Editing a nanobody against a MerR family transcriptional regulator

The target, a MerR family transcriptional regulator from Pseudomonadota: MASYGIREIAREAGCNEQTVRWYEEQGLLPPVARTGGGQRRYSERHRQHLNFLRHARELGFSLDAIRELLTLYQAPDRACAAADEIAARQLGEVRRKIQRLQRLETELARMLAACEGGRIADCRVIETLADHSHAHCLSEDHAA

The starting nanobody, numbered sequentially along its chain: EVQLVESGGGLVQAGGSLRLSCVASGITFGDAASAWYRQPPGNERDWVATIEGGSTEYADSVKGRFTVSRDNAKNTLYLQMNSLEPEDTATYYCWDSRTMIWGQGTLVTVSS

Predicted structure:
């Protein structure tokens, strides 16, 4: 069976040692056995969990959502509907962010079309970024 | 709602024994991995013992003194702690791989 020290498992999972320790503290890893010298030894199961965690975090899932997904991953006989609900919630969040980014794209394009070049004091890009009244373009990002 | 509830902690003299219980609700333990952890005052939570199927594993510091067991009919995980030492003083937590949550913990204090 594959057996890893903390440096090895962190490298294999594409994260640092502190991240591995943090996931363990959050209860997101299987129990960690120790050698006769007291050092933590990680298994292939740990590597699989860490890869799952890294990928899900890259997709923007919250830690609570990842916990739910991991428990479903380990119980393949359970109904897929629970995983579908978690993914649907995340898809909604992604769609809202896409809408915000599309509004930002439109705003930037408008600022550039209005900008004639010249001094910073006359620059529409700087004026718009300094103007708090454009909150509607960015307001929903604060909900995440 | 899934919960893990630990009990059985308390004050005990060095050399004594305690039996901790962890009762699950909303889920059954079964053959999946369940574990005990402990957090000494001012320290990180650290692994104590695991049971998965019929196999058990222990941290070196508790081997021969602690025994983990599971009664699936009562949906309860146990930790029998014998020959307790002051260094065993900690809050003990139950963990299960199907929930991946911690229980609330039960405090064990071992006086010298």
């Amino acid at each position: 069976m594959a057996s890893y020290g903390i440096r090895e498992i962190a490298r294999e999972a594409g994260c640092n040692e502190q991240t591995v320790r943090w996931y363990e503290e959050q209860g997101l890893l299987p129990p960690v056995a120790r050698t006769g010298g007291g050092q933590r030894r990680y298994s292939e199961r740990h590597r699989q969990h860490l890869n799952f965690l890294r990928h899900a975090r890259e997709l923007g899932f919250s830690l609570d959502a990842i916990r739910e997904l991991l428990t479903l991953y380990q119980a393949p006989d359970r109904a897929c509907a629970a995983a579908d609900e978690i993914a649907a919630r995340q898809l909604g969040e992604v769609r809202r962010k896409i809408q915000r980014l599309q509004r930002l794209e439109t705003e930037l394009a408008r600022m550039l079309a209005a900008c004639e070049g010249g001094r910073i004091a006359d620059c529409r890009v700087i004026e718009t970024l300094a103007d708090h009244s454009h909150a509607h373009c960015l307001s929903e990002d604060h909900a995440a | 709602e899934v919960q893990l509830v630990e009990s059985g902690g308390g004050l005990v003299q060095a050399g004594g024994s305690l039996r901790l219980s962890c009762v699950a609700s909303g889920i059954t333990f079964g053959d999946a991995a369940s574990a005990w952890y402990r957090q000494p005052p001012g320290n990180e939570r650290d692994w104590v013992a695991t049971i998965e199927g019929g196999s058990t594993e222990y941290a070196d510091s508790v081997k021969g003194r602690f025994t983990v067991s599971r009664d699936n009919a009562k949906n309860t995980l146990y930790l029998q702690m014998n020959s307790l030492e002051p260094e065993d003083t900690a809050t003990y937590y139950c963990w299960d791989s199907r929930t991946m949550i911690w229980g609330q913990g039960t405090l064990v204090t071992v006086s010298s």

All structures and binding effects described here came from computation, not experiment.

Trial 1. The binder's CDR3 received M100->W and I101->A. M100 had lain against target L28, H49, R67, L70 and T71, while I101 grazed R67. Computed binding went up, and this design became the incumbent. W100 kept a backbone hydrogen bond to target R67 and gave up T71, but reached L29, P30 and Q74; A101 packed against R67. The broad indole probably filled this largely nonpolar site better, although either edit could have contributed.

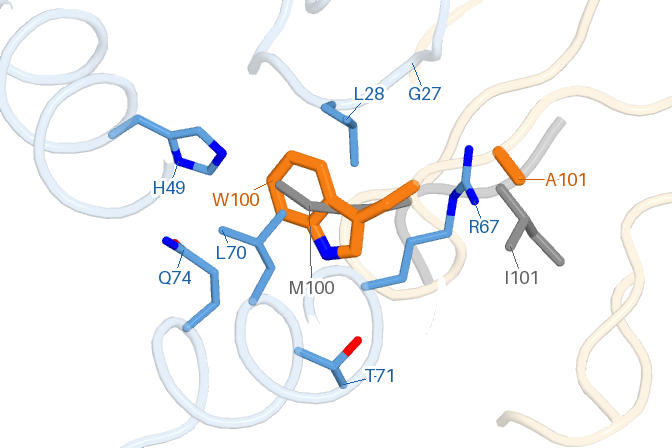
M100->W and I101->A, with old side chains gray, new ones orange, and target residues including L28, H49 and R67 blue. Only one of the repeated predictions is pictured each time, with dashes for its possible hydrogen bonds; the discussion ignores those that don't recur across predictions.

Trial 2. S97->Y, T99->L, W100->L and A101->L reworked CDR3. S97 had no steady partner, T99 and A101 touched target R67, and W100 spanned the site between L28 and L70. Predicted affinity decreased sharply. No reliable binding mode emerged, perhaps because leucine could not cover the surface that the indole had.

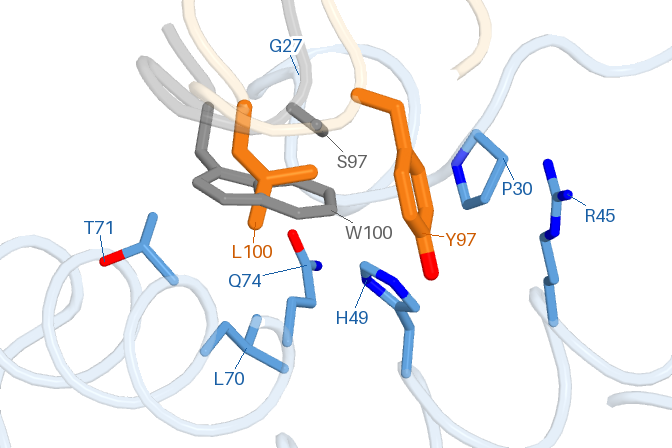
W100->L and S97->Y near target P30, H49 and L70.

Trial 3. R98->Y and T99->L were made in CDR3. R98 had hydrogen-bonded through its backbone to target T71 and lay near the like-charged R78; T99 skimmed R67. The pair was predicted to be neutral, and the incumbent stayed. Y98 kept the bond, which needs no particular side chain, and L99 only brushed the target, while W100 lost its packing on target R67. Removing the positive charge brought no evident net gain.

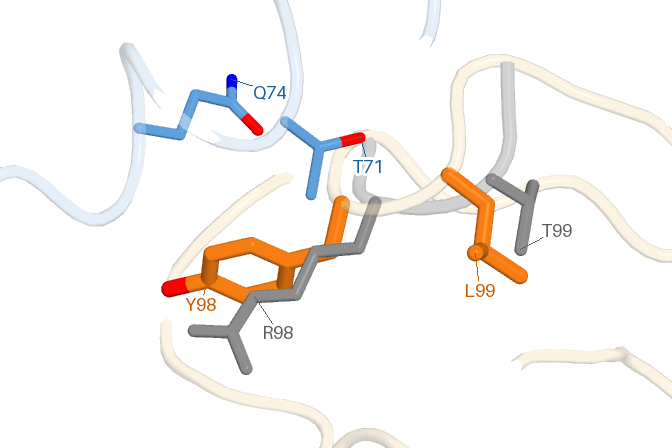
R98->Y and T99->L beside target T71 and Q74.

Trial 4. T50->K in CDR2 was combined with S97->I in CDR3. T50 had rested on target P31, and S97 had no regular contact. The edits were predicted to weaken binding greatly. The nanobody could not be placed with confidence. A charged lysine may suit a proline surface poorly, or isoleucine may have crowded CDR3.

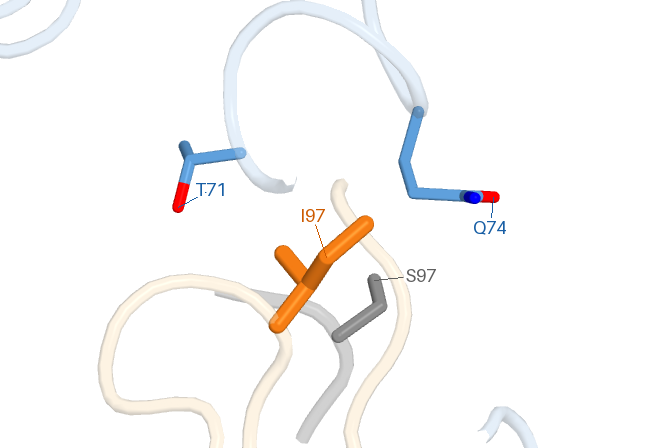
S97->I near target T71 and Q74.

Trial 5. The next edits were W95->L and T99->E, both in CDR3. W95 had donated a hydrogen bond to the backbone of target G27 and packed against P30 and P31, whereas T99 barely reached R67. Computed binding went far down, leaving no dependable pose. Leucine has neither the indole NH nor a flat face to lay against prolines, a plausible cause.

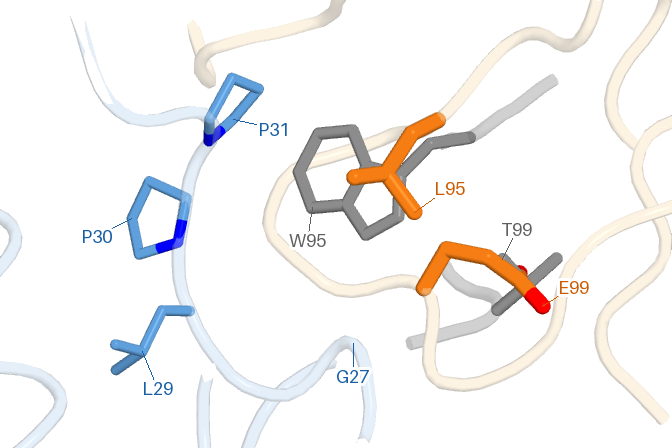
W95->L and T99->E with the target loop from G27 to P31.

Trial 6. E57->K in CDR2 accompanied W95->Y, S97->F and A101->G in CDR3. W95 had held the target's G27 loop and A101 touched R67; the other two lacked steady partners. This set was predicted to be highly deleterious. No credible complex was found. Tyrosine places its hydrogen-bond donor differently from tryptophan, but the other edits could also have been responsible.

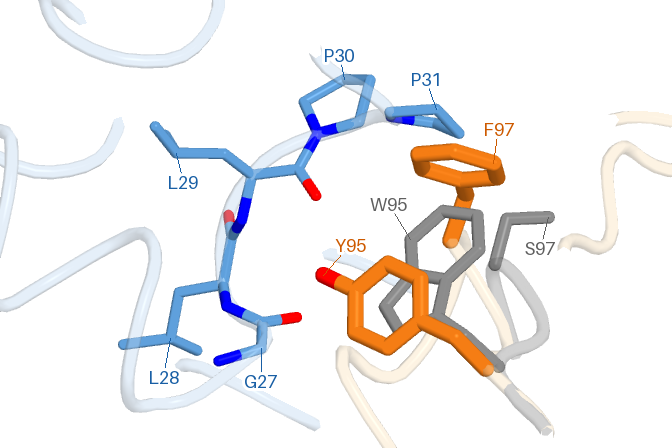
W95->Y and S97->F, laid onto the earlier design's pose, beside target G27 to P31.

Trial 7. CDR2 received E52->Q and E57->I. E52 had formed a salt bridge with target R45, while E57 made no lasting contact. Predicted affinity decreased steeply, and the pose became uncertain. Glutamine has nearly the shape of glutamate without its charge, so the lost ion pair was a likely cause, though the edit at 57 also removed an acid.

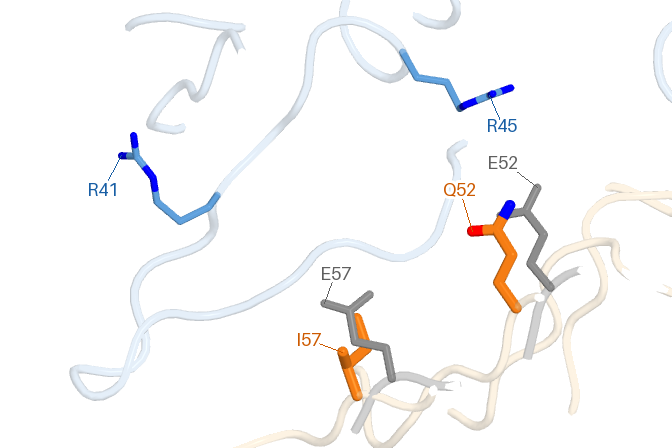
E52->Q and E57->I near target R41 and R45.

Trial 8. E52->G and E57->Q were joined by T99->S and A101->V. E52 had paired with target R45, E57 had no steady partner, and T99 and A101 lay by R67. Together they were predicted to be very harmful. No convincing pose remained. The same two acids had gone again, which suggested that negative charge mattered in CDR2.

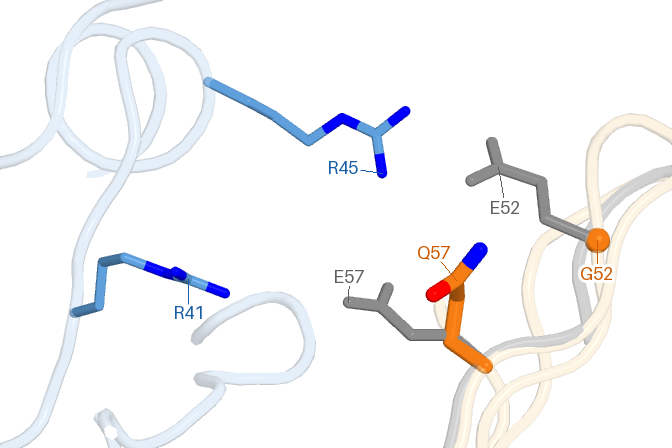
E57->Q and E52->G, superimposed on the earlier design's pose, near target R41 and R45.

Trial 9. E52->Y replaced the partner of target R45, and S97->T altered a residue without a stable contact. A large drop in computed binding followed, with no trustworthy pose. Binder E57 was intact this time, pointing more toward E52, although the added branch at 97 could not be excluded.

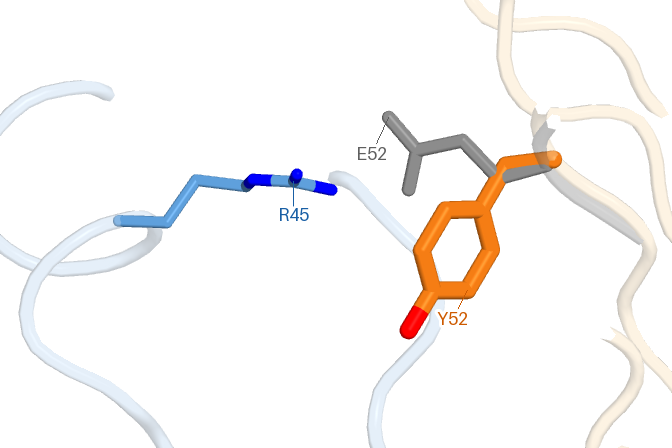
E52->Y, placed on the earlier design's pose, next to target R45.

Trial 10. T50->I was made with R98->Q, T99->Y and A101->G. T50 had contacted target P31, the backbone of R98 bonded to T71, and T99 and A101 bordered R67. The combination was predicted to strengthen binding and became the incumbent. I50 stayed on P31, Q98 kept the T71 bond, and Y99 and G101 touched the target lightly. Binder W47 traded packing on target A33 for a hydrogen bond to the V32 backbone. A more hydrophobic partner for the proline, less charge near target R78 or more room at 101 might each have helped.

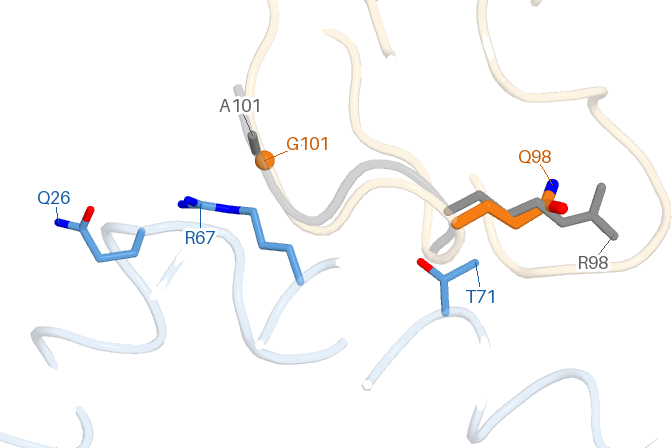
A101->G and R98->Q with target Q26, R67 and T71.

Trial 11. E52->D, W95->I, S97->T and W100->F were tried together. E52 had paired with target R45, W95 gripped the G27 loop, S97 grazed T71, and W100 lay between L28 and L70. Computed binding went down heavily. No reliable pose survived. Aspartate kept the charge, but its shorter reach and the loss of both indoles probably left too little support.

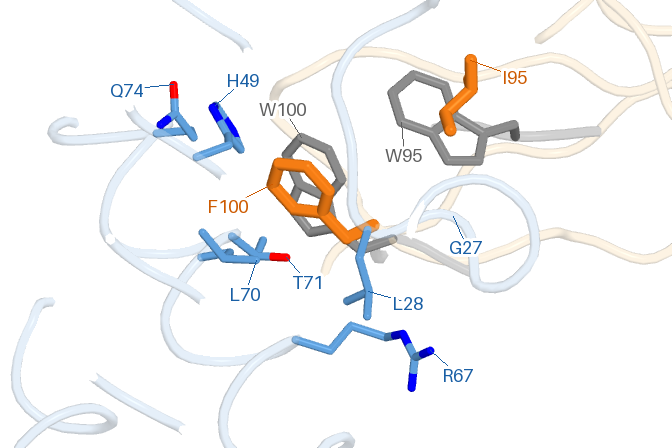
W100->F and W95->I among target G27, L28, H49 and L70.

Trial 12. Y99->E and W100->F changed adjacent CDR3 residues. Y99 had brushed target R67 and T71, and W100 covered a patch including L28, L29, P30 and H49. The pair was predicted to be strongly deleterious. F100 kept much of the site and touched G27, but lost L29 and P30, while E99 formed no salt bridge with R67. Binder D46 also came near the like-charged target E24. The smaller ring and that repulsion may both have been costly.

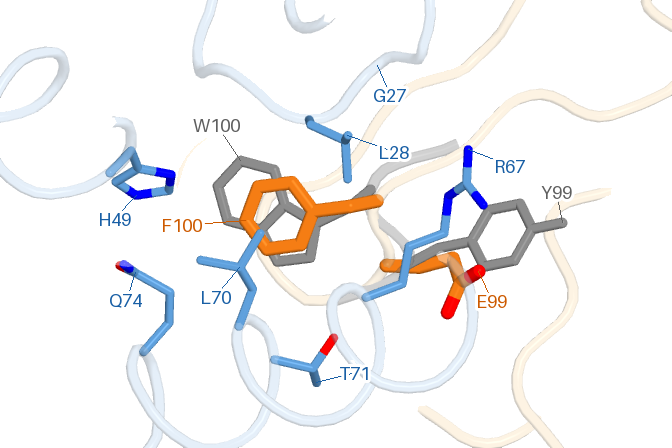
W100->F and Y99->E with target L28, H49, R67 and T71.

Trial 13. I50->Y and E52->M were combined with W95->F and Y99->L. I50 and W95 had shared target P31, E52 paired with R45, and Y99 skimmed R67 and T71. Predicted affinity decreased markedly, and no pose could be assigned confidently. Leucine at 99 had been tolerated in trial 3, so the lost acid, the missing indole NH and the bulk at 50 were likelier causes.

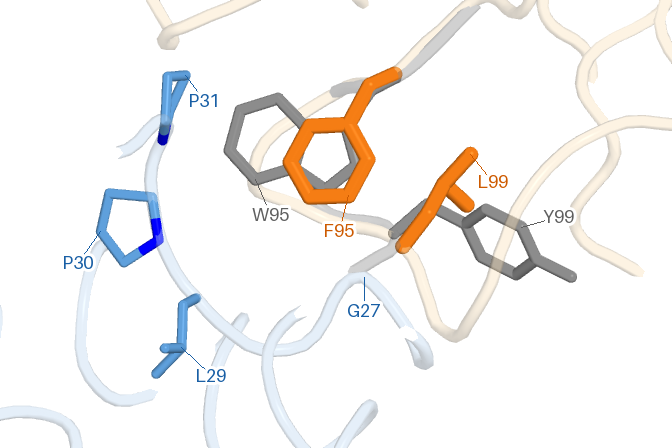
W95->F and Y99->L, overlaid on the earlier design's pose, by target G27, P30 and P31.

Trial 14. A35->S in CDR1 came with I50->A, E52->W and Y99->H. A35 had grazed target P31 and I50 packed on it; E52 bridged to R45, and Y99 lay lightly against R67 and T71. These edits were predicted to weaken binding severely. The complex had no well-defined arrangement, possibly because the proline lost nonpolar cover just as the arginine lost its counter-charge.

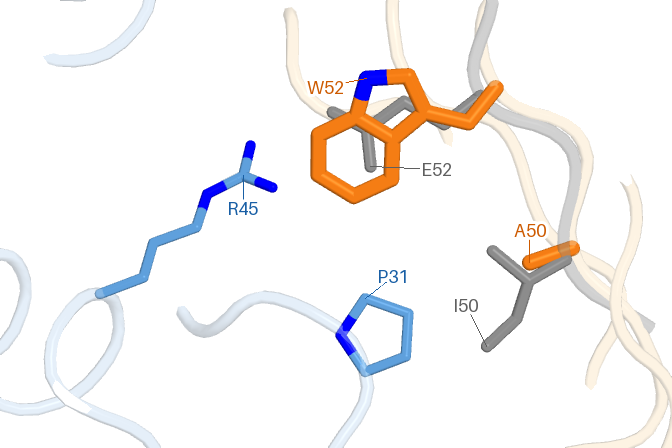
E52->W and I50->A, set on the earlier design's pose, near target P31 and R45.

Trial 15. W95->I and W100->Y replaced the tryptophans that had flanked target P30, one bonding to G27 and the other extending to H49 and L70. Computed binding went down drastically, without a dependable pose. Since nothing else changed, at least one of these indoles appeared to be important.

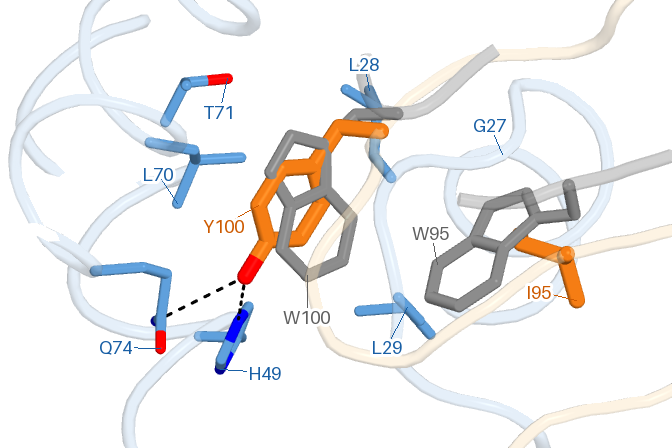
W100->Y and W95->I with target G27, L28, H49 and Q74.

Trial 16. Q98->R and G101->I restored two starting residues. Q98 had bonded through its backbone to target T71, and G101 lightly touched Q26, G27 and R67. The reversion was predicted to be harmful. R98 kept the bond, and I101 still grazed G27 and R67 but no longer Q26. These small differences did not explain the result, though it fitted a preference for little bulk at 101 or no positive charge at 98.

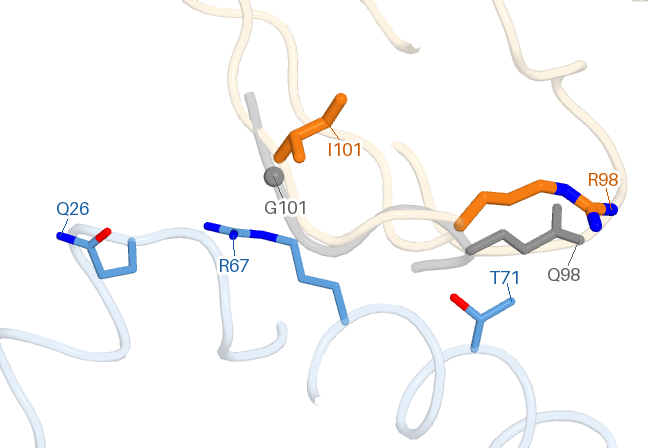
Q98->R and G101->I beside target Q26, R67 and T71.

Trial 17. I50->T was paired with W95->V, S97->T and W100->Y. I50 had packed against target P31, S97 brushed T71, and the tryptophans covered the G27 to P31 loop. Predicted affinity decreased greatly. Y100 hydrogen-bonded to target H49 and Q74, and T97 met P30, but T50 and V95 hardly reached P31. Binder A33 and A35 now contacted that proline, while W47 lost it, and the bonds to target G27 and R67 disappeared. The new polar contacts apparently could not replace the indoles' fit.

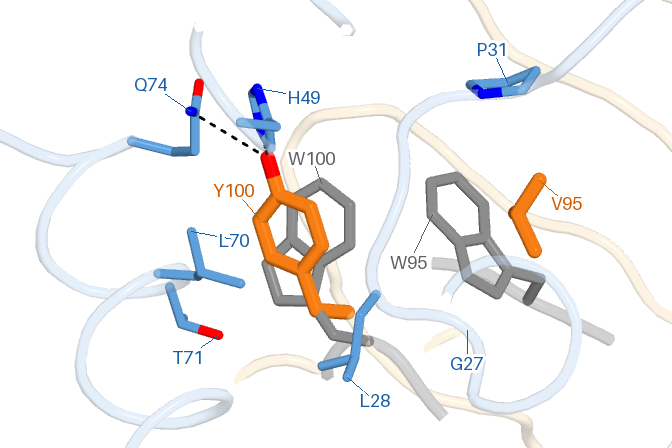
W100->Y and W95->V with target P31, H49 and Q74.

Trial 18. A33->E in CDR1 was made with Q98->N in CDR3. Binder A33 had no consistent contact, and the Q98 backbone bonded to target T71. The pair was predicted to be beneficial and became the incumbent. E33 packed against target P31 and formed a salt bridge with R45, while N98 preserved the T71 bond. The new ion pair was the likelier source of the gain, although it was not tested alone.

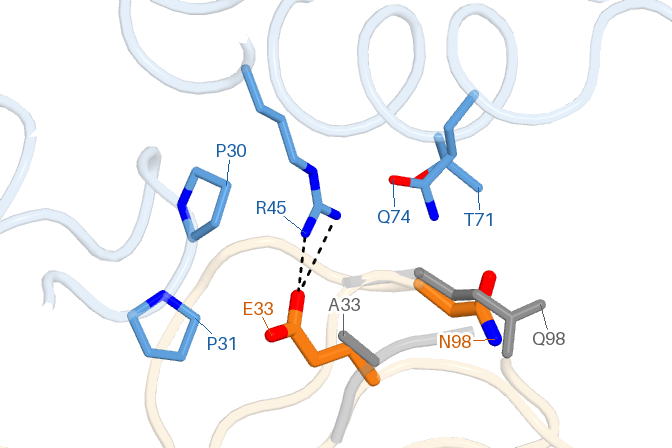
Q98->N and A33->E with target P31, R45 and T71.

The best design carried the edits of trials 1, 10 and 18. Its predicted binding was far stronger than that of the start, and its modelled interface was moderately confident.

Its sequence was: EVQLVESGGGLVQAGGSLRLSCVASGITFGDAESAWYRQPPGNERDWVAIIEGGSTEYADSVKGRFTVSRDNAKNTLYLQMNSLEPEDTATYYCWDSNYWGWGQGTLVTVSS

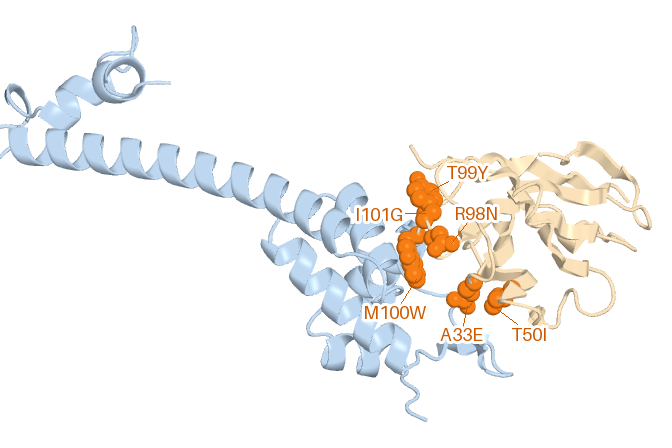
The whole final complex, with the target pale blue, the binder pale orange, and side chains that differ from the start as orange spheres.

The predictions favored tryptophan at binder positions 95 and 100, the first to bond to target G27 and cover P30 and P31, the second to fill the site between that loop and the helical residues H49, R67 and L70. They also favored a medium-sized hydrophobic residue at 50 against target P31, and an acid facing target R45. E33 supplied that acid in the final model, where E52 no longer showed its salt bridge, although every earlier variant lacking E52 had fared badly. In the framework, binder E44 paired with target R21 and R40, binder R45 with E25, and binder D46 with R34, while W47 and W102 added packing and bonds to the target backbone.

Positions 98 and 99 were more permissive, with the best results from a neutral amide at 98, tyrosine at 99 and glycine at 101. The predictions argued against replacing either CDR3 tryptophan, even with another aromatic residue, against removing acid near target R45, and against enlarging S97 or G101. Because edits always came in groups, these preferences remained inferences from the pattern across trials.